Editing a minibinder against a DUF493 domain-containing protein

The binder covers a patch of loops and strands on a DUF493 domain-containing protein from Bacteroidota, where hydrophobic side chains lie beside polar and acidic ones. All structures here are computed, so read every effect on binding as a prediction, not a measurement.

Target sequence: MSEGTFDKLREQLELQEWPNVYLFKFIVPNTPHLLAQTTALFDETAHIQFHESSNAKFVSVSVKEMMLDVDSIIEVYNKAQKIEGIISL

Starting binder, 91 residues: DEDEEAERLIRRFMRKFEKMLAKLRLKLALAKRSGDSSAYRSIKRLMRRVFKFFLSFYKNNILEPFPDSKIAKEEYKRFVKDIDELLKELD

Predicted starting complex, target first:
């Protein structure tokens, strides 16, 4: 994993004030194990919404969360990219 | 009922605040133990921003939507007092 993977995203996020509400959006293969890994990125206070794709092969996972800073957001994306088949939007 | 919905939102809000405060206190304690004065000052500044953010969030997302809720107003006053005490601890 290159430290530069999220450089552009970090630059964009630094343009706004933190703490703030941030919207995470992931596309995950529709399997219980991968969905559980994705929800485990967040604690029990997170507002998580799931929407299945039309062919039910994928699930859109949307999470609205209060984030302290840019580093905490990048940490979530770093953890997410270790999940097989996940797409971070 | 408006008071029931406000109370549910307040409980969720306060739980988020308490979890974030605990995380910040741990970061602050670790910076103090390591002697990292720059990190210590940065975390204190962040804590003040977080307190201001949560006060503003309460006003905009609990008080404003539930203007007739006595519970929302009472809990806001308590939260302001708690924040004032926390700010004094940072001094």
């Amino acid at each position: 994993m290159s430290e530069g993977t999220f450089d552009k995203l970090r630059e964009q996020l630094e343009l706004q004030e933190w703490p703030n509400v941030y919207l995470f959006k992931f596309i995950v293969p529709n399997t219980p194990h991968l969905l559980a890994q994705t929800t485990a990125l967040f604690d029990e206070t997170a507002h998580i919404q799931f929407h299945e794709s039309s062919n039910a092969k994928f699930v859109s996972v949307s999470v609205k969360e209060m984030m302290l800073d840019v580093d905490s957001i990048i940490e979530v994306y770093n953890k997410a990219q270790k999940i097989e088949g996940i797409i971070s939007l | 009922d408006e008071d029931e919905e406000a109370e549910r939102l307040i409980r969720r809000f306060m739980r988020k605040f308490e979890k974030m405060l605990a995380k910040l206190r741990l970061k602050l304690a670790l910076a103090k133990r390591s002697g990292d004065s720059s990190a210590y000052r940065s975390i204190k500044r962040l804590m003040r921003r977080v307190f201001k953010f949560f006060l503003s969030f309460y006003k905009n997302n609990i008080l404003e939507p539930f203007p007739d809720s006595k519970i929302a107003k009472e809990e806001y006053k308590r939260f302001v007092k708690d924040i004032d005490e926390l700010l004094k601890e940072l001094d």

Two binder helices meet this surface. From helix 1, R15, K16 and K19 face the target's D43 to T45 loop, with K16 also reaching target E65 and M66, while M20 and L24 rest on target L68. From helix 2, R49 and V50 meet target W18 and P19, and F53, F54 and F57 gather around target M66. Each variant edits the best design so far and is compared with it.

Variant 1. R12T replaces a helix 1 arginine that only grazes target T45, A46 and H47. With this edit, the complex is predicted to form far more readily. T12 packs on target T45, while binder K19 stops packing on target D43 and T45. A compact side chain probably settles against this loop more easily than a long, flexible one. R12T is carried forward.

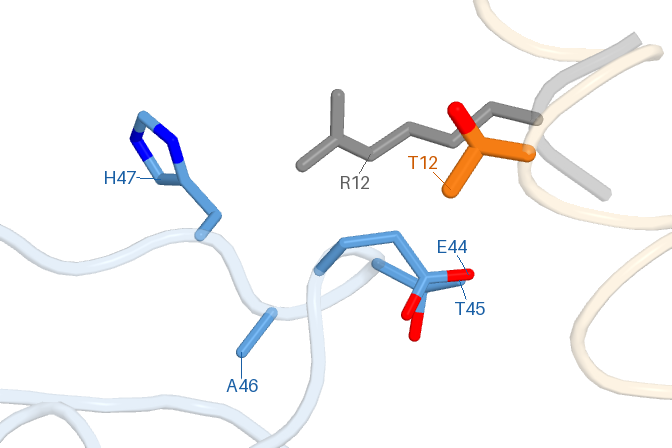
R12T near target E44, T45, A46 and H47, with the old side chain gray, the new one orange and target residues blue. Each close-up shows one of several predicted models, with close polar atoms joined by dashes; the text follows the consensus of the predictions, so the two can differ.

Variant 2. R49K changes a helix 2 arginine that hydrogen-bonds to the backbone of target W18. According to the prediction, it binds worse than the best design so far. K49 only brushes target W18 and P19. Since the charge is unchanged, arginine's longer reach and multiple hydrogen-bond donors are probably what count. R49 stays.

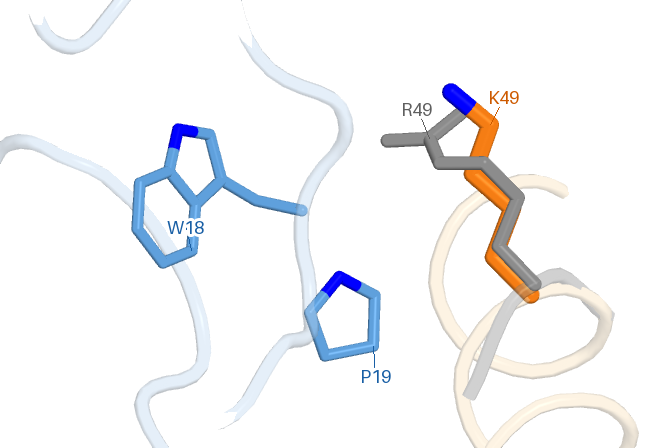
R49K beside target W18 and P19.

Variant 3. K23Y+L24N+F57L alters K23, which grazes target L68, L24, which packs on it, and F57, which packs on target M66. With these edits included, the binder is expected to fall far behind. No reliable binding position emerges. A polar asparagine and a smaller leucine could each weaken hydrophobic packing, but the three effects cannot be separated. None is kept.

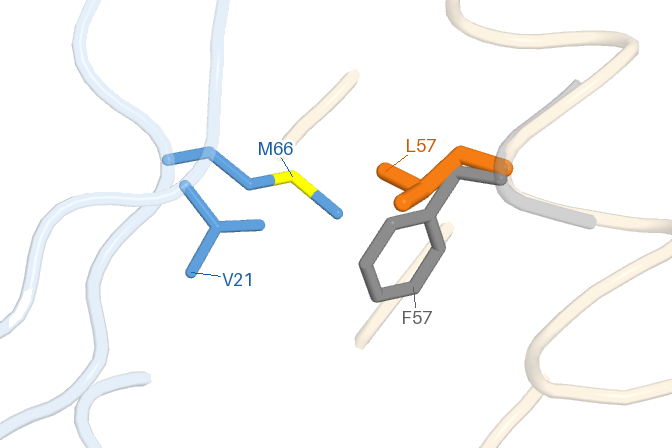
F57L near target V21 and M66, overlaid on the earlier pose.

Variant 4. R15K+K16S+K23G edits helix 1. R15 packs on target T45, and K23 skims target L68. K16 hydrogen-bonds to the target's T45 side chain and backbone, packs on its T45 and M66, and forms a salt bridge with its E65. Predicted binding deteriorates sharply, and the binder cannot be placed with confidence. Serine lacks lysine's reach and charge, and glycine tends to destabilize helices, so several causes are plausible. The set is dropped.

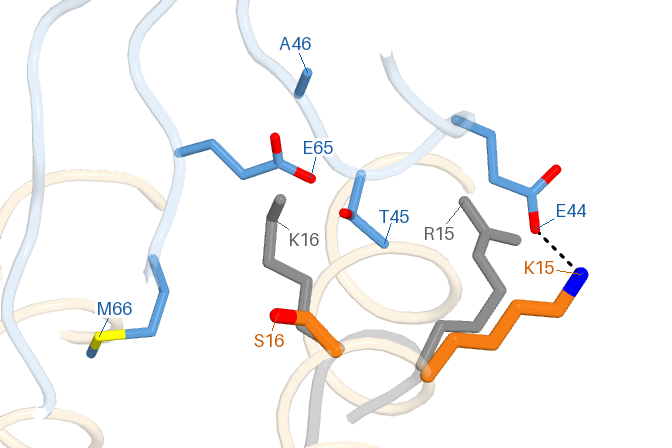
K16S and R15K beside target E44, T45, A46, E65 and M66.

Variant 5. L46H replaces a helix 2 leucine that packs on target L68. The edit renders the modelled binder less sticky toward the target. The pose shifts: H46 packs on target E17 and N20 and hydrogen-bonds to the backbone of target P19. Binder L9 and T12 pick up target E44, but K16 loses its packing and backbone bond with target T45, and K19 its salt bridge with target D43. In this design, the new contacts apparently fail to repay those losses, and L46 stays.

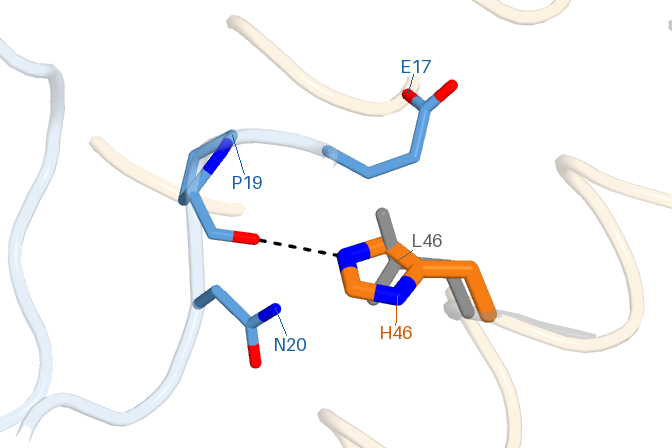
L46H with target E17, P19 and N20, the old binder overlaid on the new pose.

Variant 6. F53L replaces a helix 2 ring that packs on target P19, N20 and M66. The complex is predicted to form far less readily. The binder shifts, L53 packs on target V21 and M66, and binder K16 leaves target T45 and M66, pairing with target D43. Leucine is hydrophobic too, but seems too small to span the surface the ring covers. F53 stays.

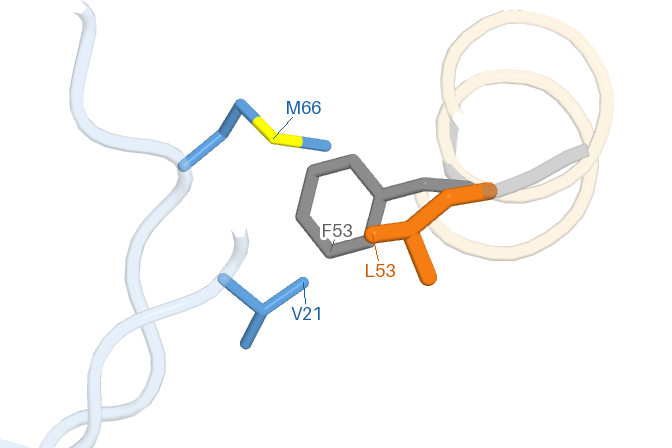
F53L with target V21 and M66, the old binder overlaid on the new pose.

Variant 7. K23I changes the lysine in glancing contact with target L68. According to the prediction, it binds far worse, and its position on the target is uncertain. So faint a contact does not explain so large a loss. K23 stays.

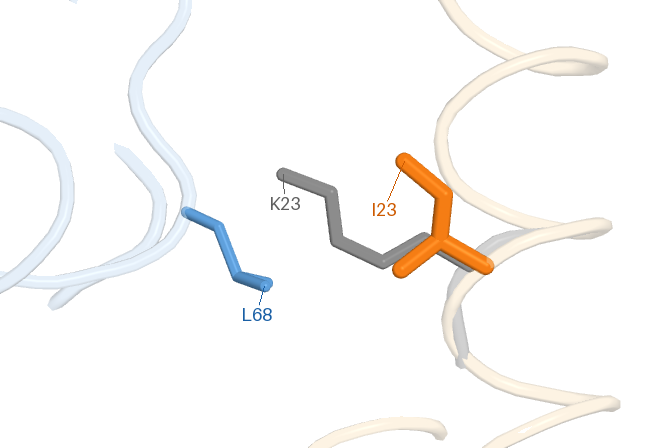
K23I near target L68, overlaid on the earlier pose.

Variant 8. L46I+R49E+F53L alters helix 2 where it meets the target: L46 at L68, R49 at the W18 backbone, and F53 at P19, N20 and M66. This binder is expected to underperform by a wide margin, with no dependable docking. F53L is already costly alone, and glutamate cannot donate arginine's hydrogen bond. The effect of L46I is unknown, and all three are discarded.

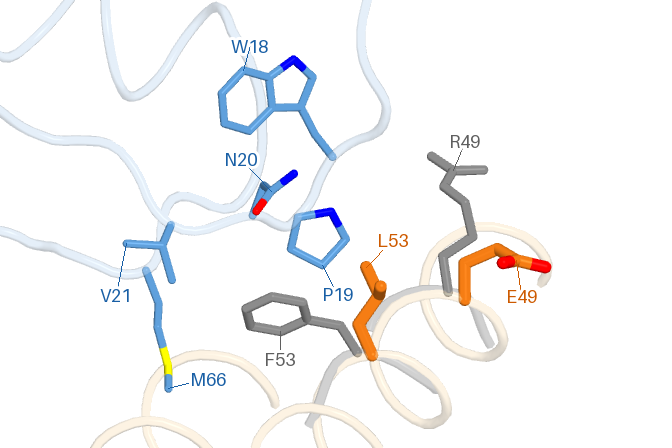
F53L and R49E near target W18, P19, N20, V21 and M66, overlaid on the earlier pose.

Variant 9. R15Y+K16A+F57L replaces R15, which rests on target T45, K16, which links target T45, E65 and M66, and F57, which rests on target M66. Predicted binding deteriorates greatly, and no convincing complex emerges. Alanine can make none of lysine's side-chain bonds and leucine has no ring, but neither can be singled out. Nothing carries forward.

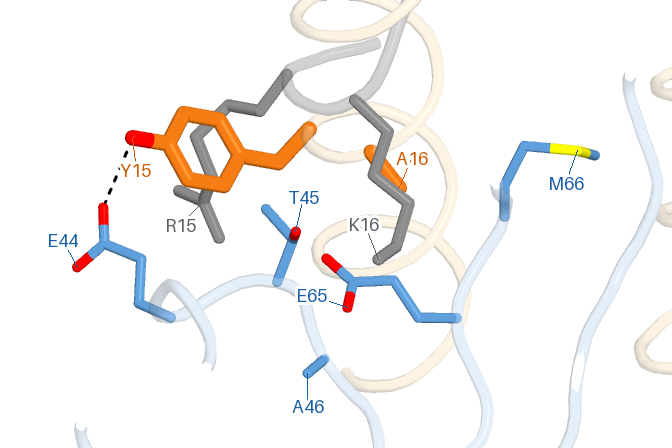
K16A and R15Y beside target E44, T45, A46, E65 and M66.

Variant 10. F57M replaces the helix 2 phenylalanine lying against target M66. It renders the modelled binder much less sticky. In a shifted pose, M57 only grazes target T45 and E65, and binder K16 leaves target T45 and M66, despite new contacts elsewhere. A rigid ring probably seats the binder on M66 better than a flexible chain does. The edit is dropped.

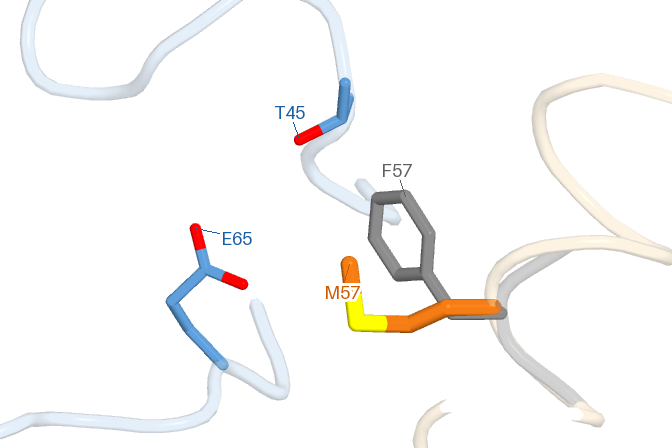
F57M with target T45 and E65, the old binder overlaid on the new pose.

Variant 11. R15K+K23A+R49T changes R15, packed on target T45, K23, just touching target L68, and R49, bonded to the target's W18 backbone. The complex is predicted to form far less readily, and its geometry is unresolved. Threonine is probably too short to replace R49, though the other edits may contribute. None is retained.

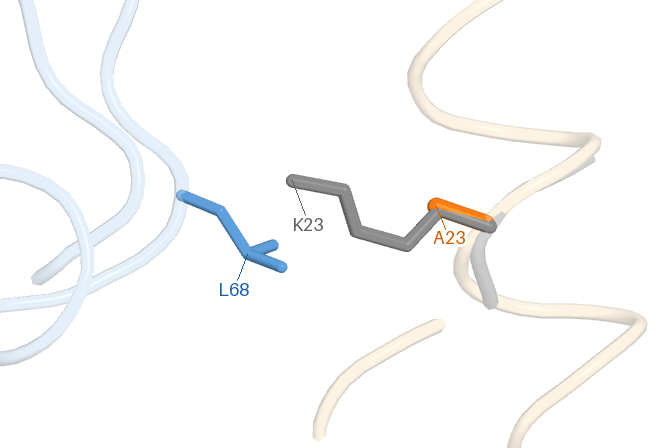
K23A near target L68, overlaid on the earlier pose.

Variant 12. K16V changes only the lysine that ties together target T45, E65 and M66. According to the prediction, it binds far worse, with no trustworthy placement. Valine is short and uncharged, offers no side-chain hydrogen bond and suits helices less well. This isolated edit suggests that K16 is an anchor, and the lysine stays.

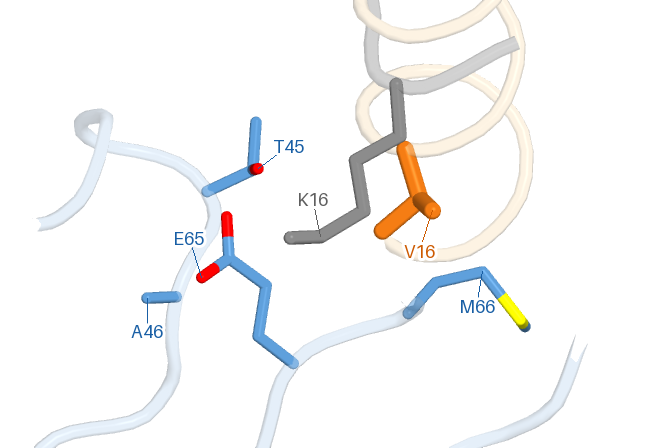
K16V beside target T45, A46, E65 and M66.

Variant 13. K16S+K19L+F54V replaces that same lysine, along with K19, which forms salt bridges with target D43 and E44, and F54, which packs on target M66. The binder is expected to trail far behind, and it finds no well-defined position. Removing two positive charges opposite acidic residues is a plausible cause, as is losing a ring at M66. The set is discarded.

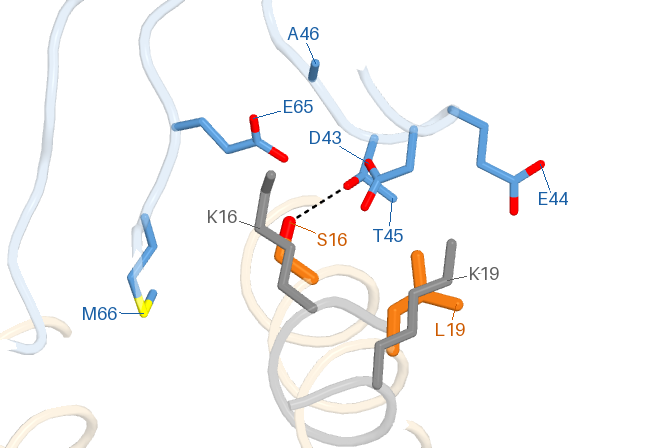
K16S and K19L beside target D43, E44, T45, A46, E65 and M66.

Variant 14. F13M+R15H+F57Y changes F13, which grazes target M66, R15, which packs on target T45, and F57, which packs on M66. Predicted binding improves. M13 has no steady target contact, while H15 and Y57 keep their predecessors' partners. Binder M20 gains target M67 and K23 now packs on target L68, although K16 loses its packing on target T45 and K19 its salt bridge with target E44. Tyrosine preserves the ring, and helix 1 may sit more snugly, but no single edit can take the credit. All three are carried forward.

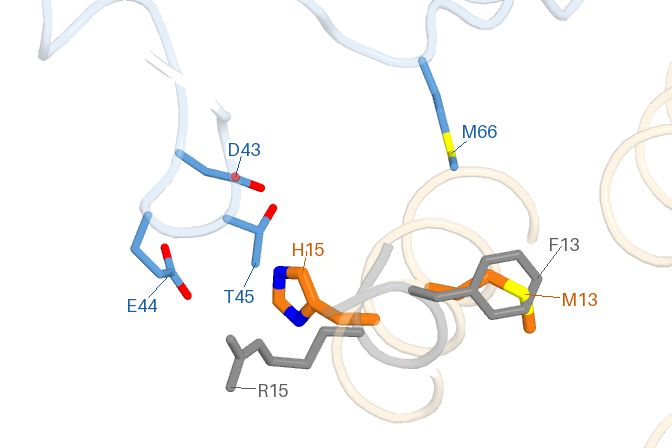
R15H and F13M near target D43, E44, T45 and M66.

Variant 15. F54M replaces another helix 2 ring on target M66. The edit renders the modelled binder less sticky. M54 still packs on M66, but binder M20 loses target M67. The ring may help hold neighboring side chains in place, so F54 stays.

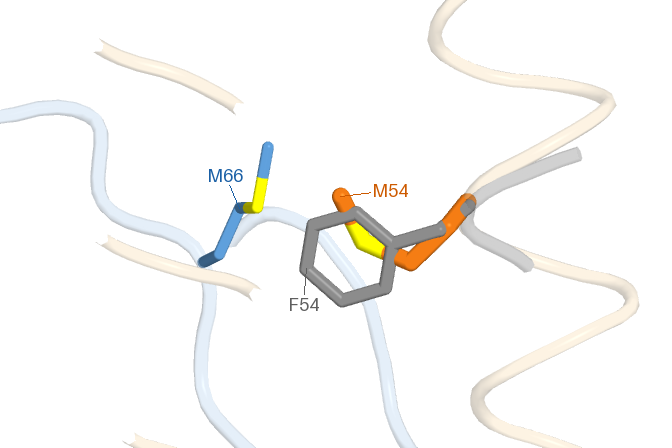
F54M beside target M66.

Variant 16. Y57K replaces the tyrosine packed on target M66. The complex is predicted to form less readily. K57 packs on target T45, hydrogen-bonds to its side chain and backbone, and forms a salt bridge with target E65. These polar bonds, which compete with water, apparently do not make up for a ring on M66, echoing F57M. Y57 stays.

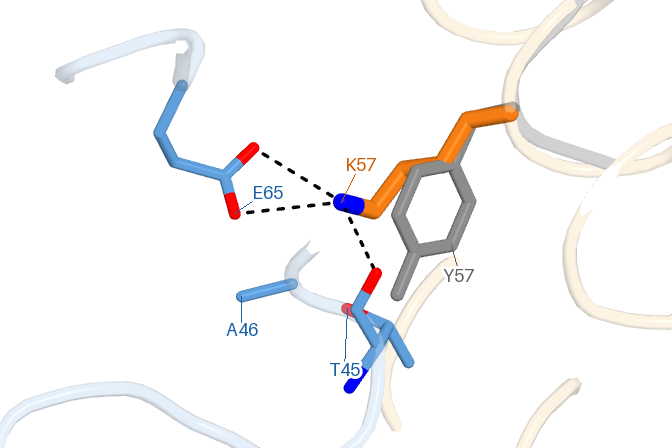
Y57K with target T45, A46 and E65, the old binder overlaid on the new pose.

Variant 17. F53W enlarges the ring covering target P19, N20 and M66. According to the prediction, it binds worse. W53 keeps those partners, adds target V21 and hydrogen-bonds to the target's P19 backbone. However, binder T12 loses its packing on target T45, and K16 its bond to that residue's backbone. The extra bulk may nudge helix 1 away, and F53 stays.

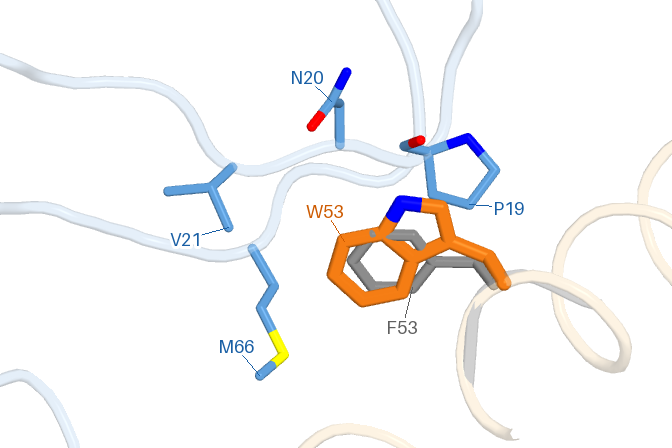
F53W beside target P19, N20, V21 and M66.

Variant 18. L46H again replaces the leucine on target L68, now in a design carrying F13M+R15H+F57Y. With it included, the binder is expected to outbind the best design so far. H46 packs on target L68 and D69 and hydrogen-bonds to the L68 backbone, while binder M20 gains target P19 and R49 gains target E17. Unlike in variant 5, histidine stays on L68, so its value probably depends on how the rest of the binder positions it. The edit is kept.

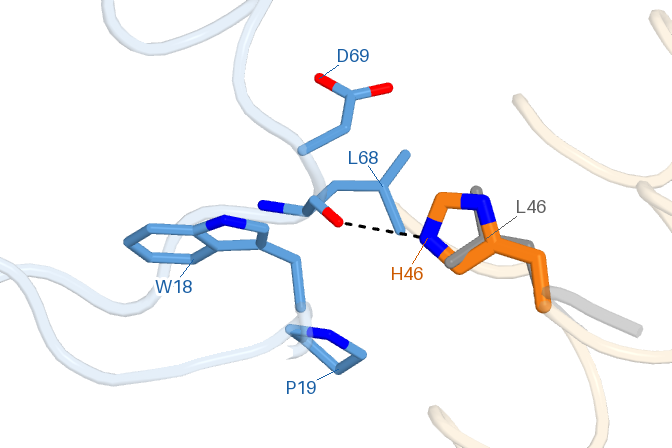
L46H with target W18, P19, L68 and D69.

Variant 18 is the best design overall. It carries R12T+F13M+R15H+L46H+F57Y and is predicted to bind far better than the start, with a confidently modelled interface.

Final binder: DEDEEAERLIRTMMHKFEKMLAKLRLKLALAKRSGDSSAYRSIKRHMRRVFKFFLSYYKNNILEPFPDSKIAKEEYKRFVKDIDELLKELD

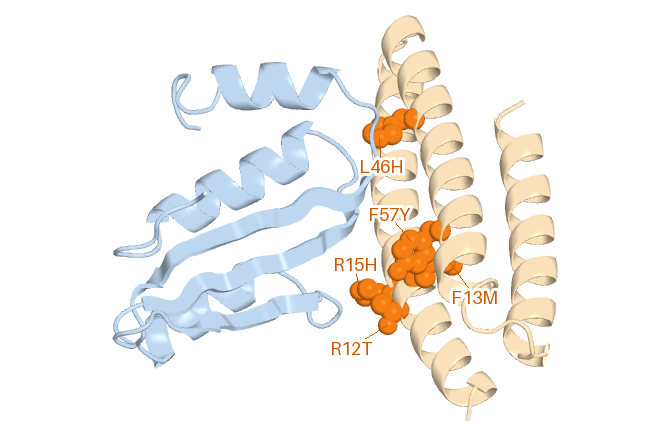
The whole final complex, with the target pale blue, the binder pale orange and side chains that differ from the start as orange spheres.

For this target, the predictions favor aromatic rings around its M66: phenylalanine at binder positions 53 and 54, and phenylalanine or tyrosine at 57. Binder M20, L24 and V50, none tested alone, extend the hydrophobic cover over target P19 and L68.

Around that center, the predictions favor specific polar partners: binder K16 for target T45 and E65, R49 for the target's W18 backbone, and K23 beside target L68. A compact threonine suits position 12, and histidine suits 46 when it can bond to the target's L68 backbone. In the final model, binder H15 and K19 also engage target D43, and K27 pairs with target D69.

They argue against trading the rings for nonaromatic side chains, enlarging binder F53 to tryptophan, shortening K16 or R49, and putting isoleucine at 23. Extra contacts at one position can still lower predicted binding when they come at the cost of the M66 packing or the hold on target T45.